# An antibody Fv against a RelE/ParE family toxin

The starting design is an antibody Fv that sits across helices and strands of a type II toxin-antitoxin system RelE/ParE family toxin from Flavobacteriaceae. All structures and outcomes here are computed, not measured.

Target: MVEVVWRKLALKQLNEAYTFIKKDSLPAAEKVRDEIFDKAEALKLNPEIYPIDKYRKDNDGSVRAFEVYHYRIAYQITKSQIRILIVRHSKREPFKY

Starting design: VH: QVQLQQSGPELVRPGASVKMSCKASGYDAEDDFLHWVKQRPGQALEWIGMIIPEVVMVTLNQKFRGKATLNVDKSSNTAYMQLSSLTSEDSAVYYCARYNGGKDYWGQGTTLTVSS VL: DIQMTQSPASLSASVGETVTITCRASENIYGSLTWYQQKQGKSPQLLVYNAATLKEGVPSRFSGSGSGTQFSLKINSLQPEDFGGYFCQHSRLLPATFGGGTKLEVK

Co-folded model of the target and the binder:
């Protein structure tokens, strides 16, 4: 199995999402964060379970994304790693990256 | 190489609080998660929680909510765990650890003794 | 939470024997299982990760196997330095719970 690694930007964005939700509900913030961690770890076993990310510019099929509670998590499958690239609110993703 | 140096043993009375430290050296940029683990003699190890030092994000095991508080001082690369309202059940060795696929870094442990 | 049931709790064996320690998960953890060795008074040391991958530097007499809910650590031809504690941990979900441990003692 390959290892899951987080880009520093993705960790920053995860913290921003967590902090935003926490203003309204600590239990909800924890639930969203934990589900994102759980789904990211599960990618080790089935990296291609989620669709190719349509917002990724010039995507060669290696970048895929899943959603948890209106947050989109994009990740890249490489030979040695699954790299968590971004964590963004779904309603903020009208633009390609 | 990451090395984790933990603070020395603590002897405290019931009802008090204690704060223990875990200083990292030889920092690995891909090793962003610091875990805390409790070990009592004759019992399974318990995962207390983790902190992501870069963003100071804490995930606690529900069992330790209200008991453990995790923090980090990024300038000194030192993580802290505070345990509150101590009872004899809190007497244990506490480890900090970092996991990174095929690599593990454990502190030497901090022994906490809560005695009446 | 996912419960890890480890057996046996204690085991006596002689140098040169082959032993097997098992961990069972209460639900599917796929291959997300780690084996540790811990000597008395010392920190845990990684032996096997992802169920069957030996950490670099761990002697080849150690091997991990299993997937899903049933896992084993096998130690072929025990050496004197192999006596001590062993435990598993899953990393499928949080909290990442541990097995109860196995004390391997010289007969």
């Amino acid at each position: 199995m390959v290892e899951v690694v987080w880009r520093k930007l993705a960790l920053k964005q995860l913290n921003e999402a967590y902090t935003f939700i926490k203003k309204d509900s600590l239990p909800a913030a924890e639930k969203v964060r934990d589900e994102i961690f759980d789904k990211a770890e599960a990618l080790k076993l089935n990296p291609e379970i989620y669709p190719i990310d349509k917002y990724r510019k010039d995507n060669d099929g290696s970048v895929r994304a899943f959603e948890v509670y209106h947050y989109r998590i994009a990740y890249q499958i490489t030979k040695s790693q699954i790299r968590i690239l971004i964590v963004r609110h779904s309603k903020r993703e009208p633009f390609k990256y | 190489q990451v090395q984790l140096q933990q603070s020395g043993p603590e002897l405290v009375r019931p009802g008090a609080s204690v704060k223990m430290s875990c200083k990292a050296s030889g920092y690995d940029a891909e090793d962003d998660f610091l875990h805390w683990v409790k070990q009592r003699p004759g019992q399974a190890l318990e995962w207390i929680g983790m902190i992501i030092p870069e963003v100071v994000m804490v995930t606690l095991n529900q069992k330790f909510r209200g008991k453990a508080t995790l923090n980090v001082d990024k300038s000194s690369n030192t993580a802290y765990m505070q345990l509150s309202s101590l009872t004899s059940e809190d007497s244990a060795v506490y480890y900090c650890a970092r996991y990174n696929g095929g690599k593990d870094y454990w502190g030497q442990g901090t022994t906490l003794t809560v005695s009446s | 939470d996912i419960q890890m049931t480890q057996s046996p709790a204690s085991l006596s064996a002689s140098v040169g024997e082959t032993v097997t320690i098992t961990c069972r998960a209460s639900e599917n953890i796929y291959g997300s299982l780690t084996w540790y060795q811990q000597k008395q008074g010392k920190s845990p040391q990684l032996l096997v990760y992802n169920a069957a991958t030996l950490k670099e530097g761990v002697p080849s007499r150690f091997s991990g196997s299993g997937s899903g809910t049933q896992f084993s650590l096998k130690i072929n031809s025990l050496q004197p330095e192999d006596f001590g504690g062993y435990f598993c941990q899953h990393s499928r979900l949080l909290p990442a719970t541990f097995g109860g441990g196995t004390k391997l003692e010289v007969k």

Numbering is sequential along each chain. Heavy Phe33 rests against target Trp6 and Phe37, while heavy CDR-H2 covers target Leu11, Asn15, Tyr18 and Arg33. The light chain meets target Met1, Asp38, Lys44 and Leu45. Each mutant is compared with the parent sequence, the best design so far.

## 1. Heavy 59, light 92

What happens with glutamate in place of heavy Thr59 and valine in place of light Arg92?

Predicted binding is sharply reduced, and no reliable pose emerges. In the parent sequence, Thr59 hydrogen-bonds to target Arg33, and Arg92 to the backbone of target Asp38. Valine's side chain cannot hydrogen-bond, but either substitution could be responsible.

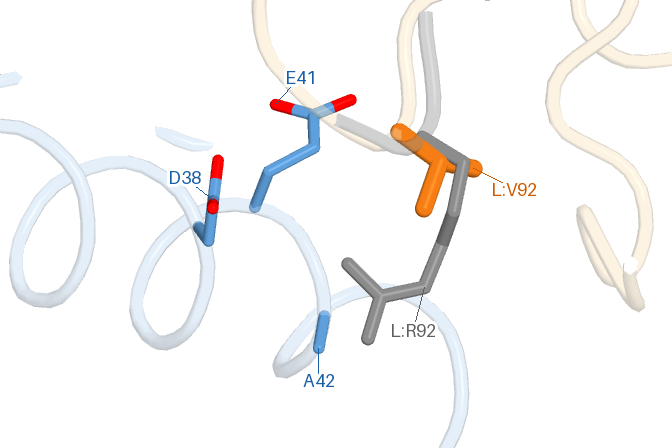
Valine (orange) in place of light Arg92 (gray), overlaid on the parent pose near target Asp38, Glu41 and Ala42 (blue). Here and below, any dashes link polar atoms that lie close in one sampled model; the description keeps to bonds found in a majority of the models.

## 2. Heavy 55, light 50, 92 and 94

How does a mutant fare with aspartate in place of heavy Val55 and, in the light chain, tryptophan for Asn50, leucine for Arg92 and lysine for Leu94?

It underperforms badly in silico, with no dependable placement. Val55 normally lies against target Lys12 and Asn15, Asn50 hydrogen-bonds to target Lys44, and Leu94 grazes target Asp34. Losing the polar side chains at 50 and 92 may contribute.

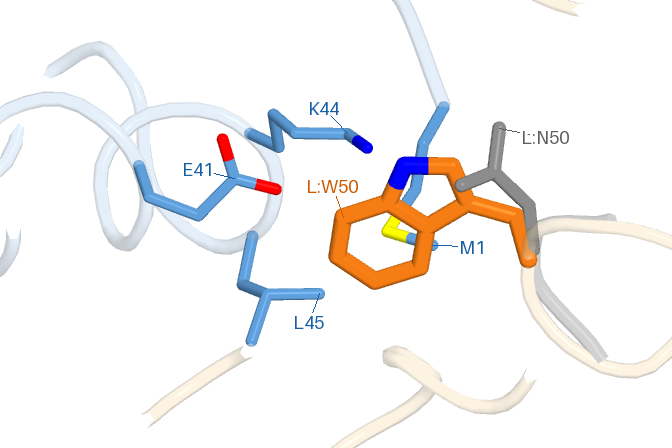
Tryptophan in place of light Asn50, overlaid on the parent pose near target Met1, Lys44 and Leu45.

## 3. Heavy 32, light 93

What about asparagine in place of heavy Asp32 and isoleucine in place of light Leu93?

This is a better predicted binder, and both substitutions carry forward. Asn32 keeps aspartate's contact with target Leu11 and adds hydrogen bonds to target Lys8 and the Trp6 backbone. Ile93 loosens against target Asp38. The amide, which can donate as well as accept hydrogen bonds, is the likelier contributor.

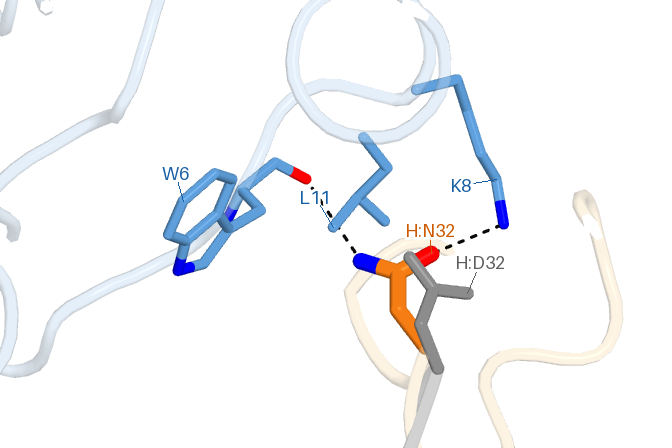
Asparagine in place of heavy Asp32, beside target Trp6, Lys8 and Leu11.

## 4. Heavy 32, 55 and 100

What follows from tyrosine in place of both heavy Asn32 and Asn100, with leucine for heavy Val55?

Predicted binding falls steeply, leaving the pose uncertain. Every side chain grows, so crowding is plausible, whether at Asn32's hydrogen-bonding site, beside target Lys12 and Asn15, or where Asn100 skims target Glu3 to Val5.

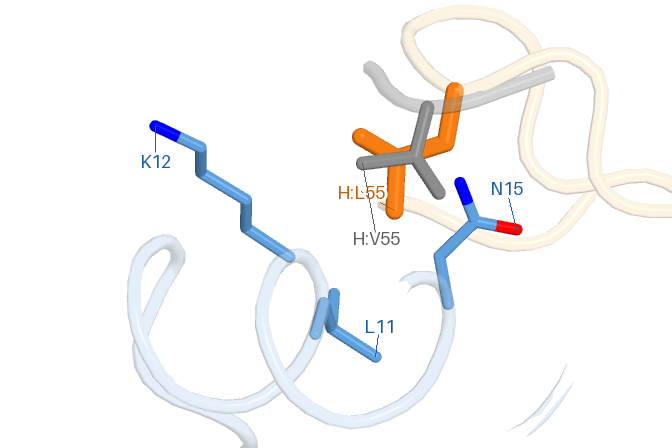
Leucine in place of heavy Val55, near target Leu11, Lys12 and Asn15.

## 5. Heavy 32, 57 and 58

How does the heavy chain respond to tryptophan in place of Asn32, leucine for Met57 and aspartate for Val58?

The mutant is a much poorer predicted binder and has no trustworthy pose. Tryptophan removes the amide at 32, while branched leucine may fit less well than flexible methionine among target Leu14, Asn15, Tyr18 and Arg33. Val58 bonds to that arginine through its backbone, so aspartate's effect is unclear.

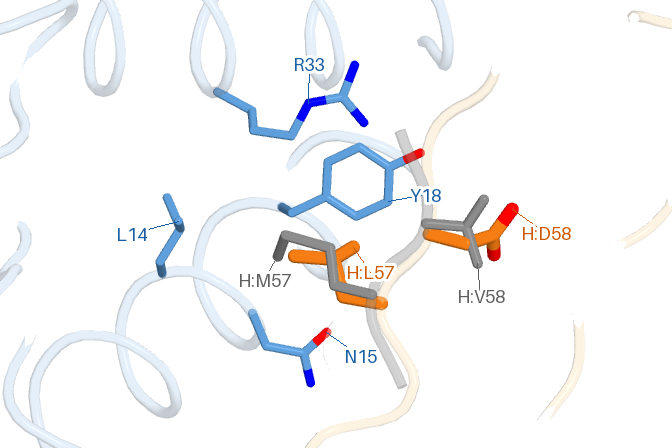
Leucine and aspartate in place of heavy Met57 and Val58, near target Leu14, Asn15, Tyr18 and Arg33.

## 6. Heavy 57 and 101

What does asparagine in place of heavy Met57 do alongside aspartate for heavy Gly101?

The pair greatly underperforms in silico, without a credible pose. Short, polar asparagine probably cannot reproduce methionine's packing. Gly101 lies near target Glu3, which could repel aspartate.

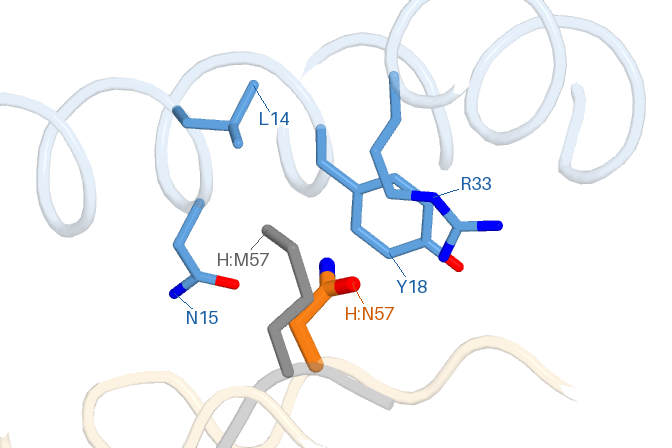
Asparagine in place of heavy Met57, overlaid on the parent pose near target Leu14, Asn15, Tyr18 and Arg33.

## 7. Heavy 101, light 92

Suppose asparagine goes in place of heavy Gly101 and glycine in place of light Arg92: what results?

Predicted binding is greatly reduced. Asn101 settles against target Glu3, and heavy Glu54 gains a salt bridge to target Lys8. However, the salt bridge Arg92 makes with target Asp38 in the parent sequence disappears, and heavy Met57 leaves target Tyr18. Stripping the positive charge from beside an acidic patch is a likely cost.

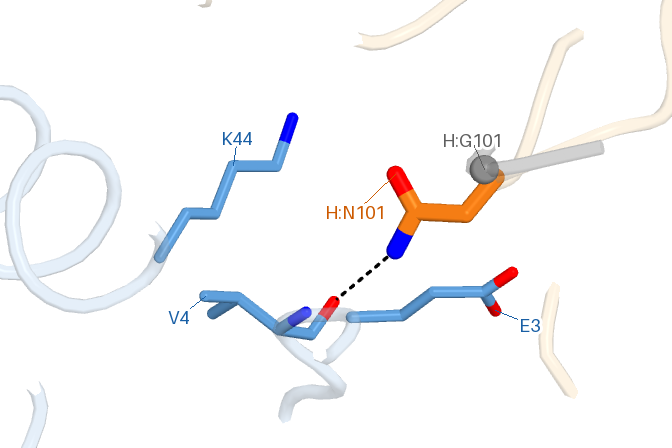
Asparagine in place of heavy Gly101, near target Glu3, Val4 and Lys44.

## 8. Heavy 30, 54, 57 and 101

What is the effect of tyrosine in place of heavy Glu30, with glutamine for Glu54, leucine for Met57 and asparagine for Gly101 in the same chain?

The mutant is a far poorer predicted binder whose placement is unresolved. In the parent sequence, Glu30 touches target Val5 and hydrogen-bonds to target Gln81, and Glu54 lies against target Lys8. Both charges go and Met57's packing is put at risk, so no single cause stands out.

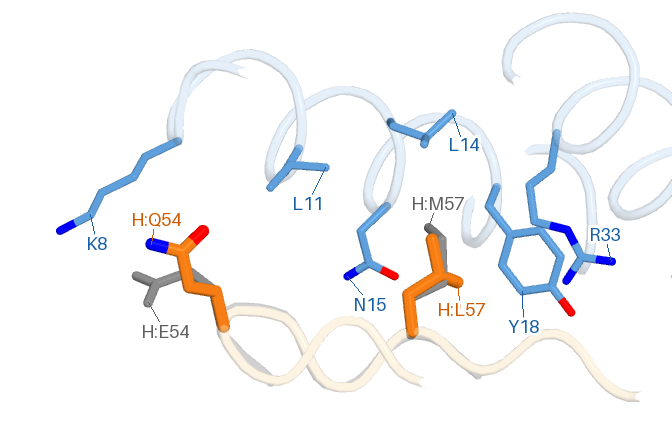
Leucine and glutamine in place of heavy Met57 and Glu54, near target Lys8, Leu11, Asn15 and Tyr18.

## 9. Heavy 30 and 54, light 55

What comes of aspartate in place of heavy Glu30, glutamine for heavy Glu54 and arginine for light Lys55?

The mutant underperforms in silico. Shorter Asp30 hardly reaches target Val5 and Gln81. Gln54 still touches target Lys8 but no longer complements its charge, and light 55 stays off the target. Lost reach and charge may both matter.

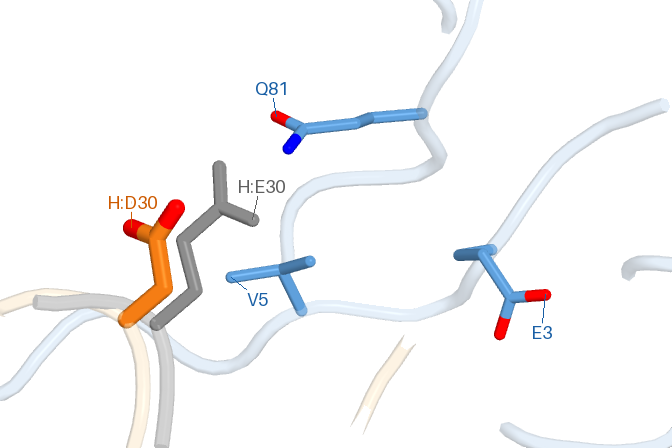
Aspartate in place of heavy Glu30, near target Glu3, Val5 and Gln81.

## 10. Heavy 33, 57, 59 and 101

How does leucine in place of both heavy Phe33 and Met57 work with phenylalanine for heavy Thr59 and lysine for heavy Gly101?

Predicted binding is reduced. Leu33 loses target Trp6, and Leu57 loses target Asn15. Phe59 spreads over target Arg33, Asp34 and Phe37 but forfeits threonine's hydrogen bond, while Lys101 touches target Glu3. Heavy Glu54 gains a salt bridge, but light Arg92 loses its own, and heavy Asn32 and light Asn50 lose hydrogen bonds. The added packing apparently cannot compensate.

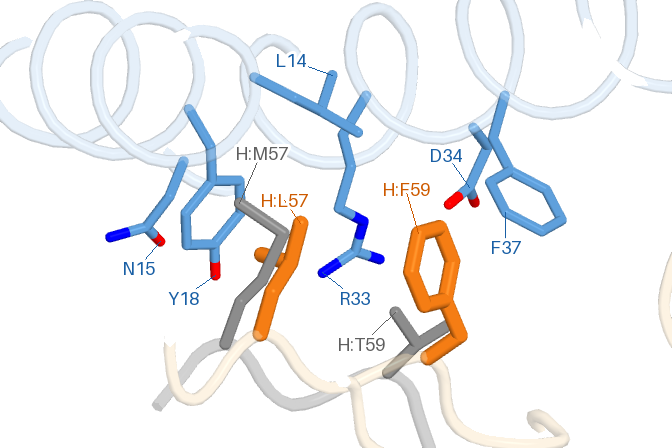
Leucine and phenylalanine in place of heavy Met57 and Thr59, near target Asn15, Tyr18, Arg33 and Phe37.

## 11. Light 31, 94 and 95

What happens when the light chain takes leucine in place of Gly31, alanine for Leu94 and histidine for Pro95?

The mutant outperforms the parent sequence in silico and replaces it. Where glycine merely grazed target Leu45, Leu31 packs against it and target Met1, plausibly burying greasy surface. Ala94 makes only glancing contact and His95 no steady contact. Light Ile93 picks up target Phe37 as heavy Met50 releases it.

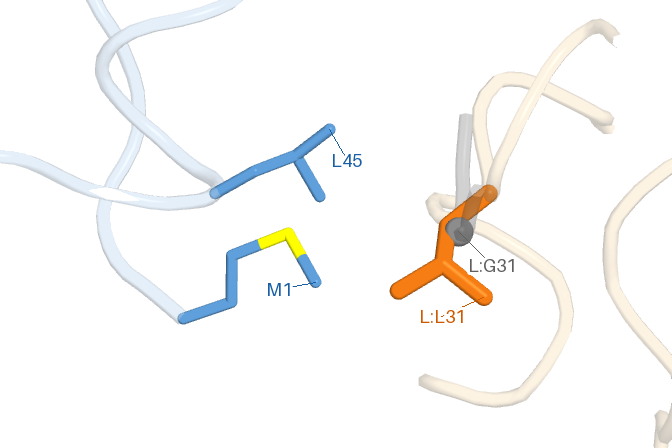
Leucine in place of light Gly31, beside target Met1 and Leu45.

## 12. Heavy 31, 34, 101 and 103

What about tyrosine in place of heavy Asp31, with isoleucine for Leu34, asparagine for Gly101 and leucine for Lys103 in that chain?

Predicted binding is improved, and all these substitutions are kept. Unlike aspartate, Tyr31 lies along target Val5, Trp6 and Arg7, a strand that may suit a flat ring. Asn101 hydrogen-bonds to target Lys44, while Ile34 and Leu103 stay off the target.

The pose shifts: heavy Tyr99 hydrogen-bonds to target Glu41 and light Ala94 packs against target Phe37, while heavy Glu30 loses its contacts and heavy Asn32 its backbone bond to target Trp6. Asn101 also appears in poorer mutants, so the credit belongs to the combination.

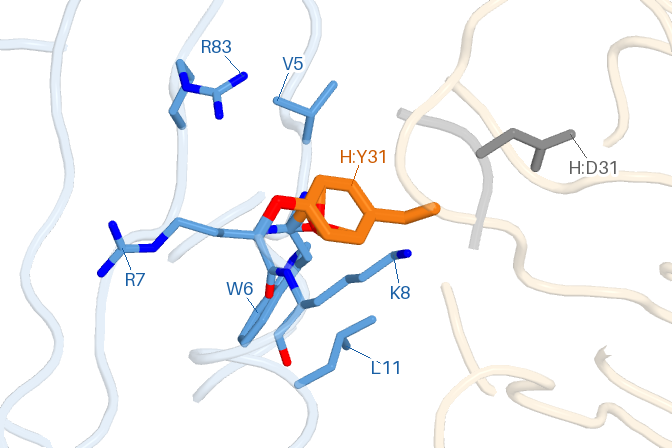
Tyrosine in place of heavy Asp31, beside target Val5, Trp6 and Arg7.

## 13. Heavy 59 and 99

What results from isoleucine in place of heavy Thr59 and phenylalanine in place of heavy Tyr99?

Predicted binding drops sharply. Each substitution removes a hydroxyl, leaving contact but no hydrogen bond with target Arg33 and Glu41, respectively. These charged residues probably need polar partners. Heavy Tyr31 also slips from target Trp6 and Arg7, and heavy Met57 trades target Tyr18 for Leu14 and Phe37.

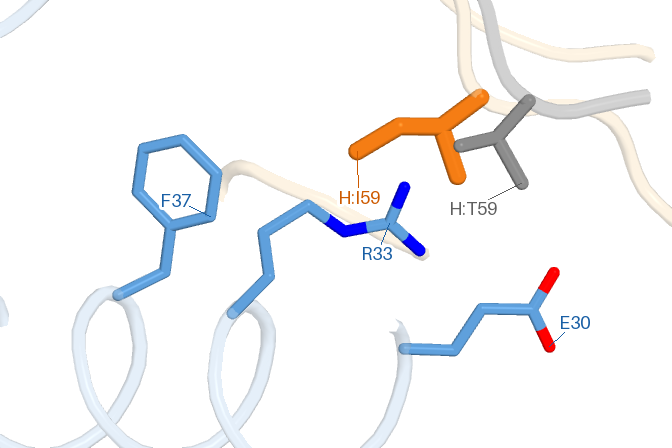
Isoleucine in place of heavy Thr59, near target Glu30, Arg33 and Phe37.

## 14. Heavy 33, 59 and 101, light 31

How does a mutant do with leucine in place of heavy Phe33, isoleucine for heavy Thr59, glycine for heavy Asn101 and isoleucine for light Leu31?

It is a poorer predicted binder. Leu33 loses the ring's contacts with target Trp6, Leu11 and Phe37, and the hydrogen bonds from 59 and 101 vanish. The pose moves, pulling heavy Tyr31 off target Val5 and Arg7. Light Ile31 covers target Met1 and Leu45, and light Asn50 bonds to target Lys44, perhaps softening the loss.

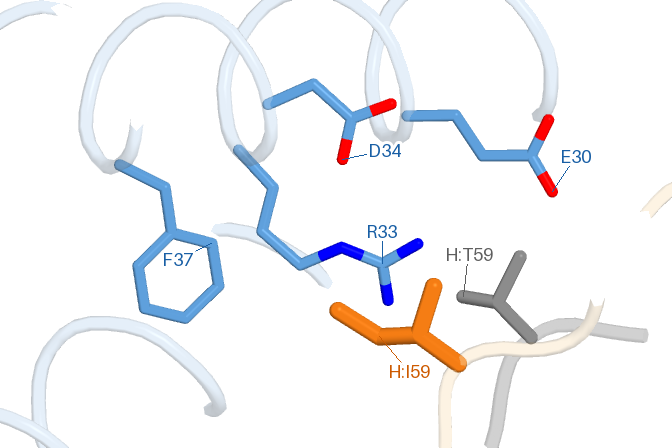
Isoleucine in place of heavy Thr59, near target Arg33, Asp34 and Phe37.

## 15. Heavy 33 and 58

What follows from glycine in place of heavy Phe33 and alanine in place of heavy Val58?

The mutant underperforms severely in silico. Glycine gives up the packing against target Trp6, Leu11 and Phe37, and heavy Tyr31 leaves target Arg7. Position 58 only brushes the target either way, so the missing ring is the likelier cause.

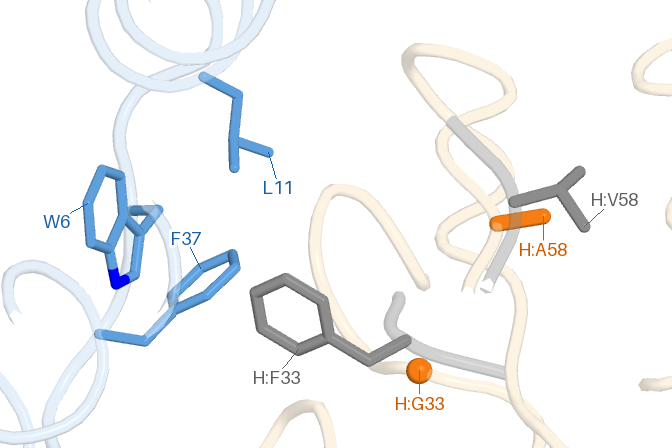
Glycine and alanine in place of heavy Phe33 and Val58, near target Trp6, Leu11 and Phe37.

## What the target wants

The best design is mutant 12, which also carries the substitutions from mutants 3 and 11. It is a far better predicted binder than the start, with a confidently modelled interface.

Best design: VH: QVQLQQSGPELVRPGASVKMSCKASGYDAEYNFIHWVKQRPGQALEWIGMIIPEVVMVTLNQKFRGKATLNVDKSSNTAYMQLSSLTSEDSAVYYCARYNNGLDYWGQGTTLTVSS VL: DIQMTQSPASLSASVGETVTITCRASENIYLSLTWYQQKQGKSPQLLVYNAATLKEGVPSRFSGSGSGTQFSLKINSLQPEDFGGYFCQHSRIAHATFGGGTKLEVK

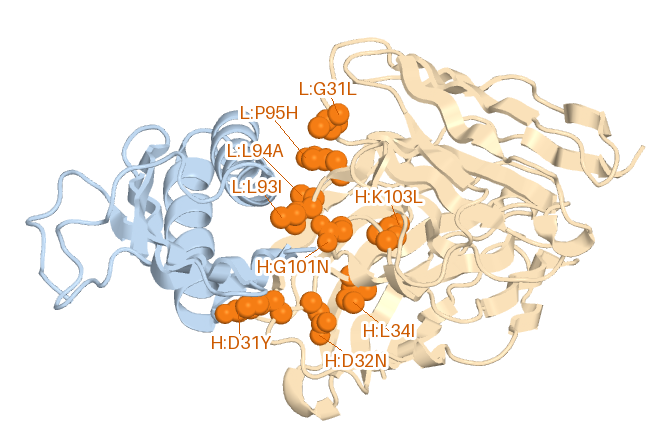
The final complex, with the target pale blue, the binder pale orange and side chains that differ from the start as orange spheres.

Substitutions always came in groups, so preferences at single positions are inferences. For packing, the predictions favor aromatic rings at heavy 33, against target Trp6, Leu11 and Phe37, and at heavy 31, along the target's Val5 to Arg7 strand. They also favor flexible methionine at heavy 57 and an aliphatic side chain at light 31, beside target Leu45.

The target's charged residues appear to want polar partners: heavy Thr59 for Arg33, heavy Tyr99 for Glu41, heavy Asn101 for Lys44 and light Arg92 for Asp38. The predictions weigh against removing those hydroxyls or that arginine, shrinking heavy Phe33, replacing heavy Met57, or putting a bulky ring in place of heavy Asn32.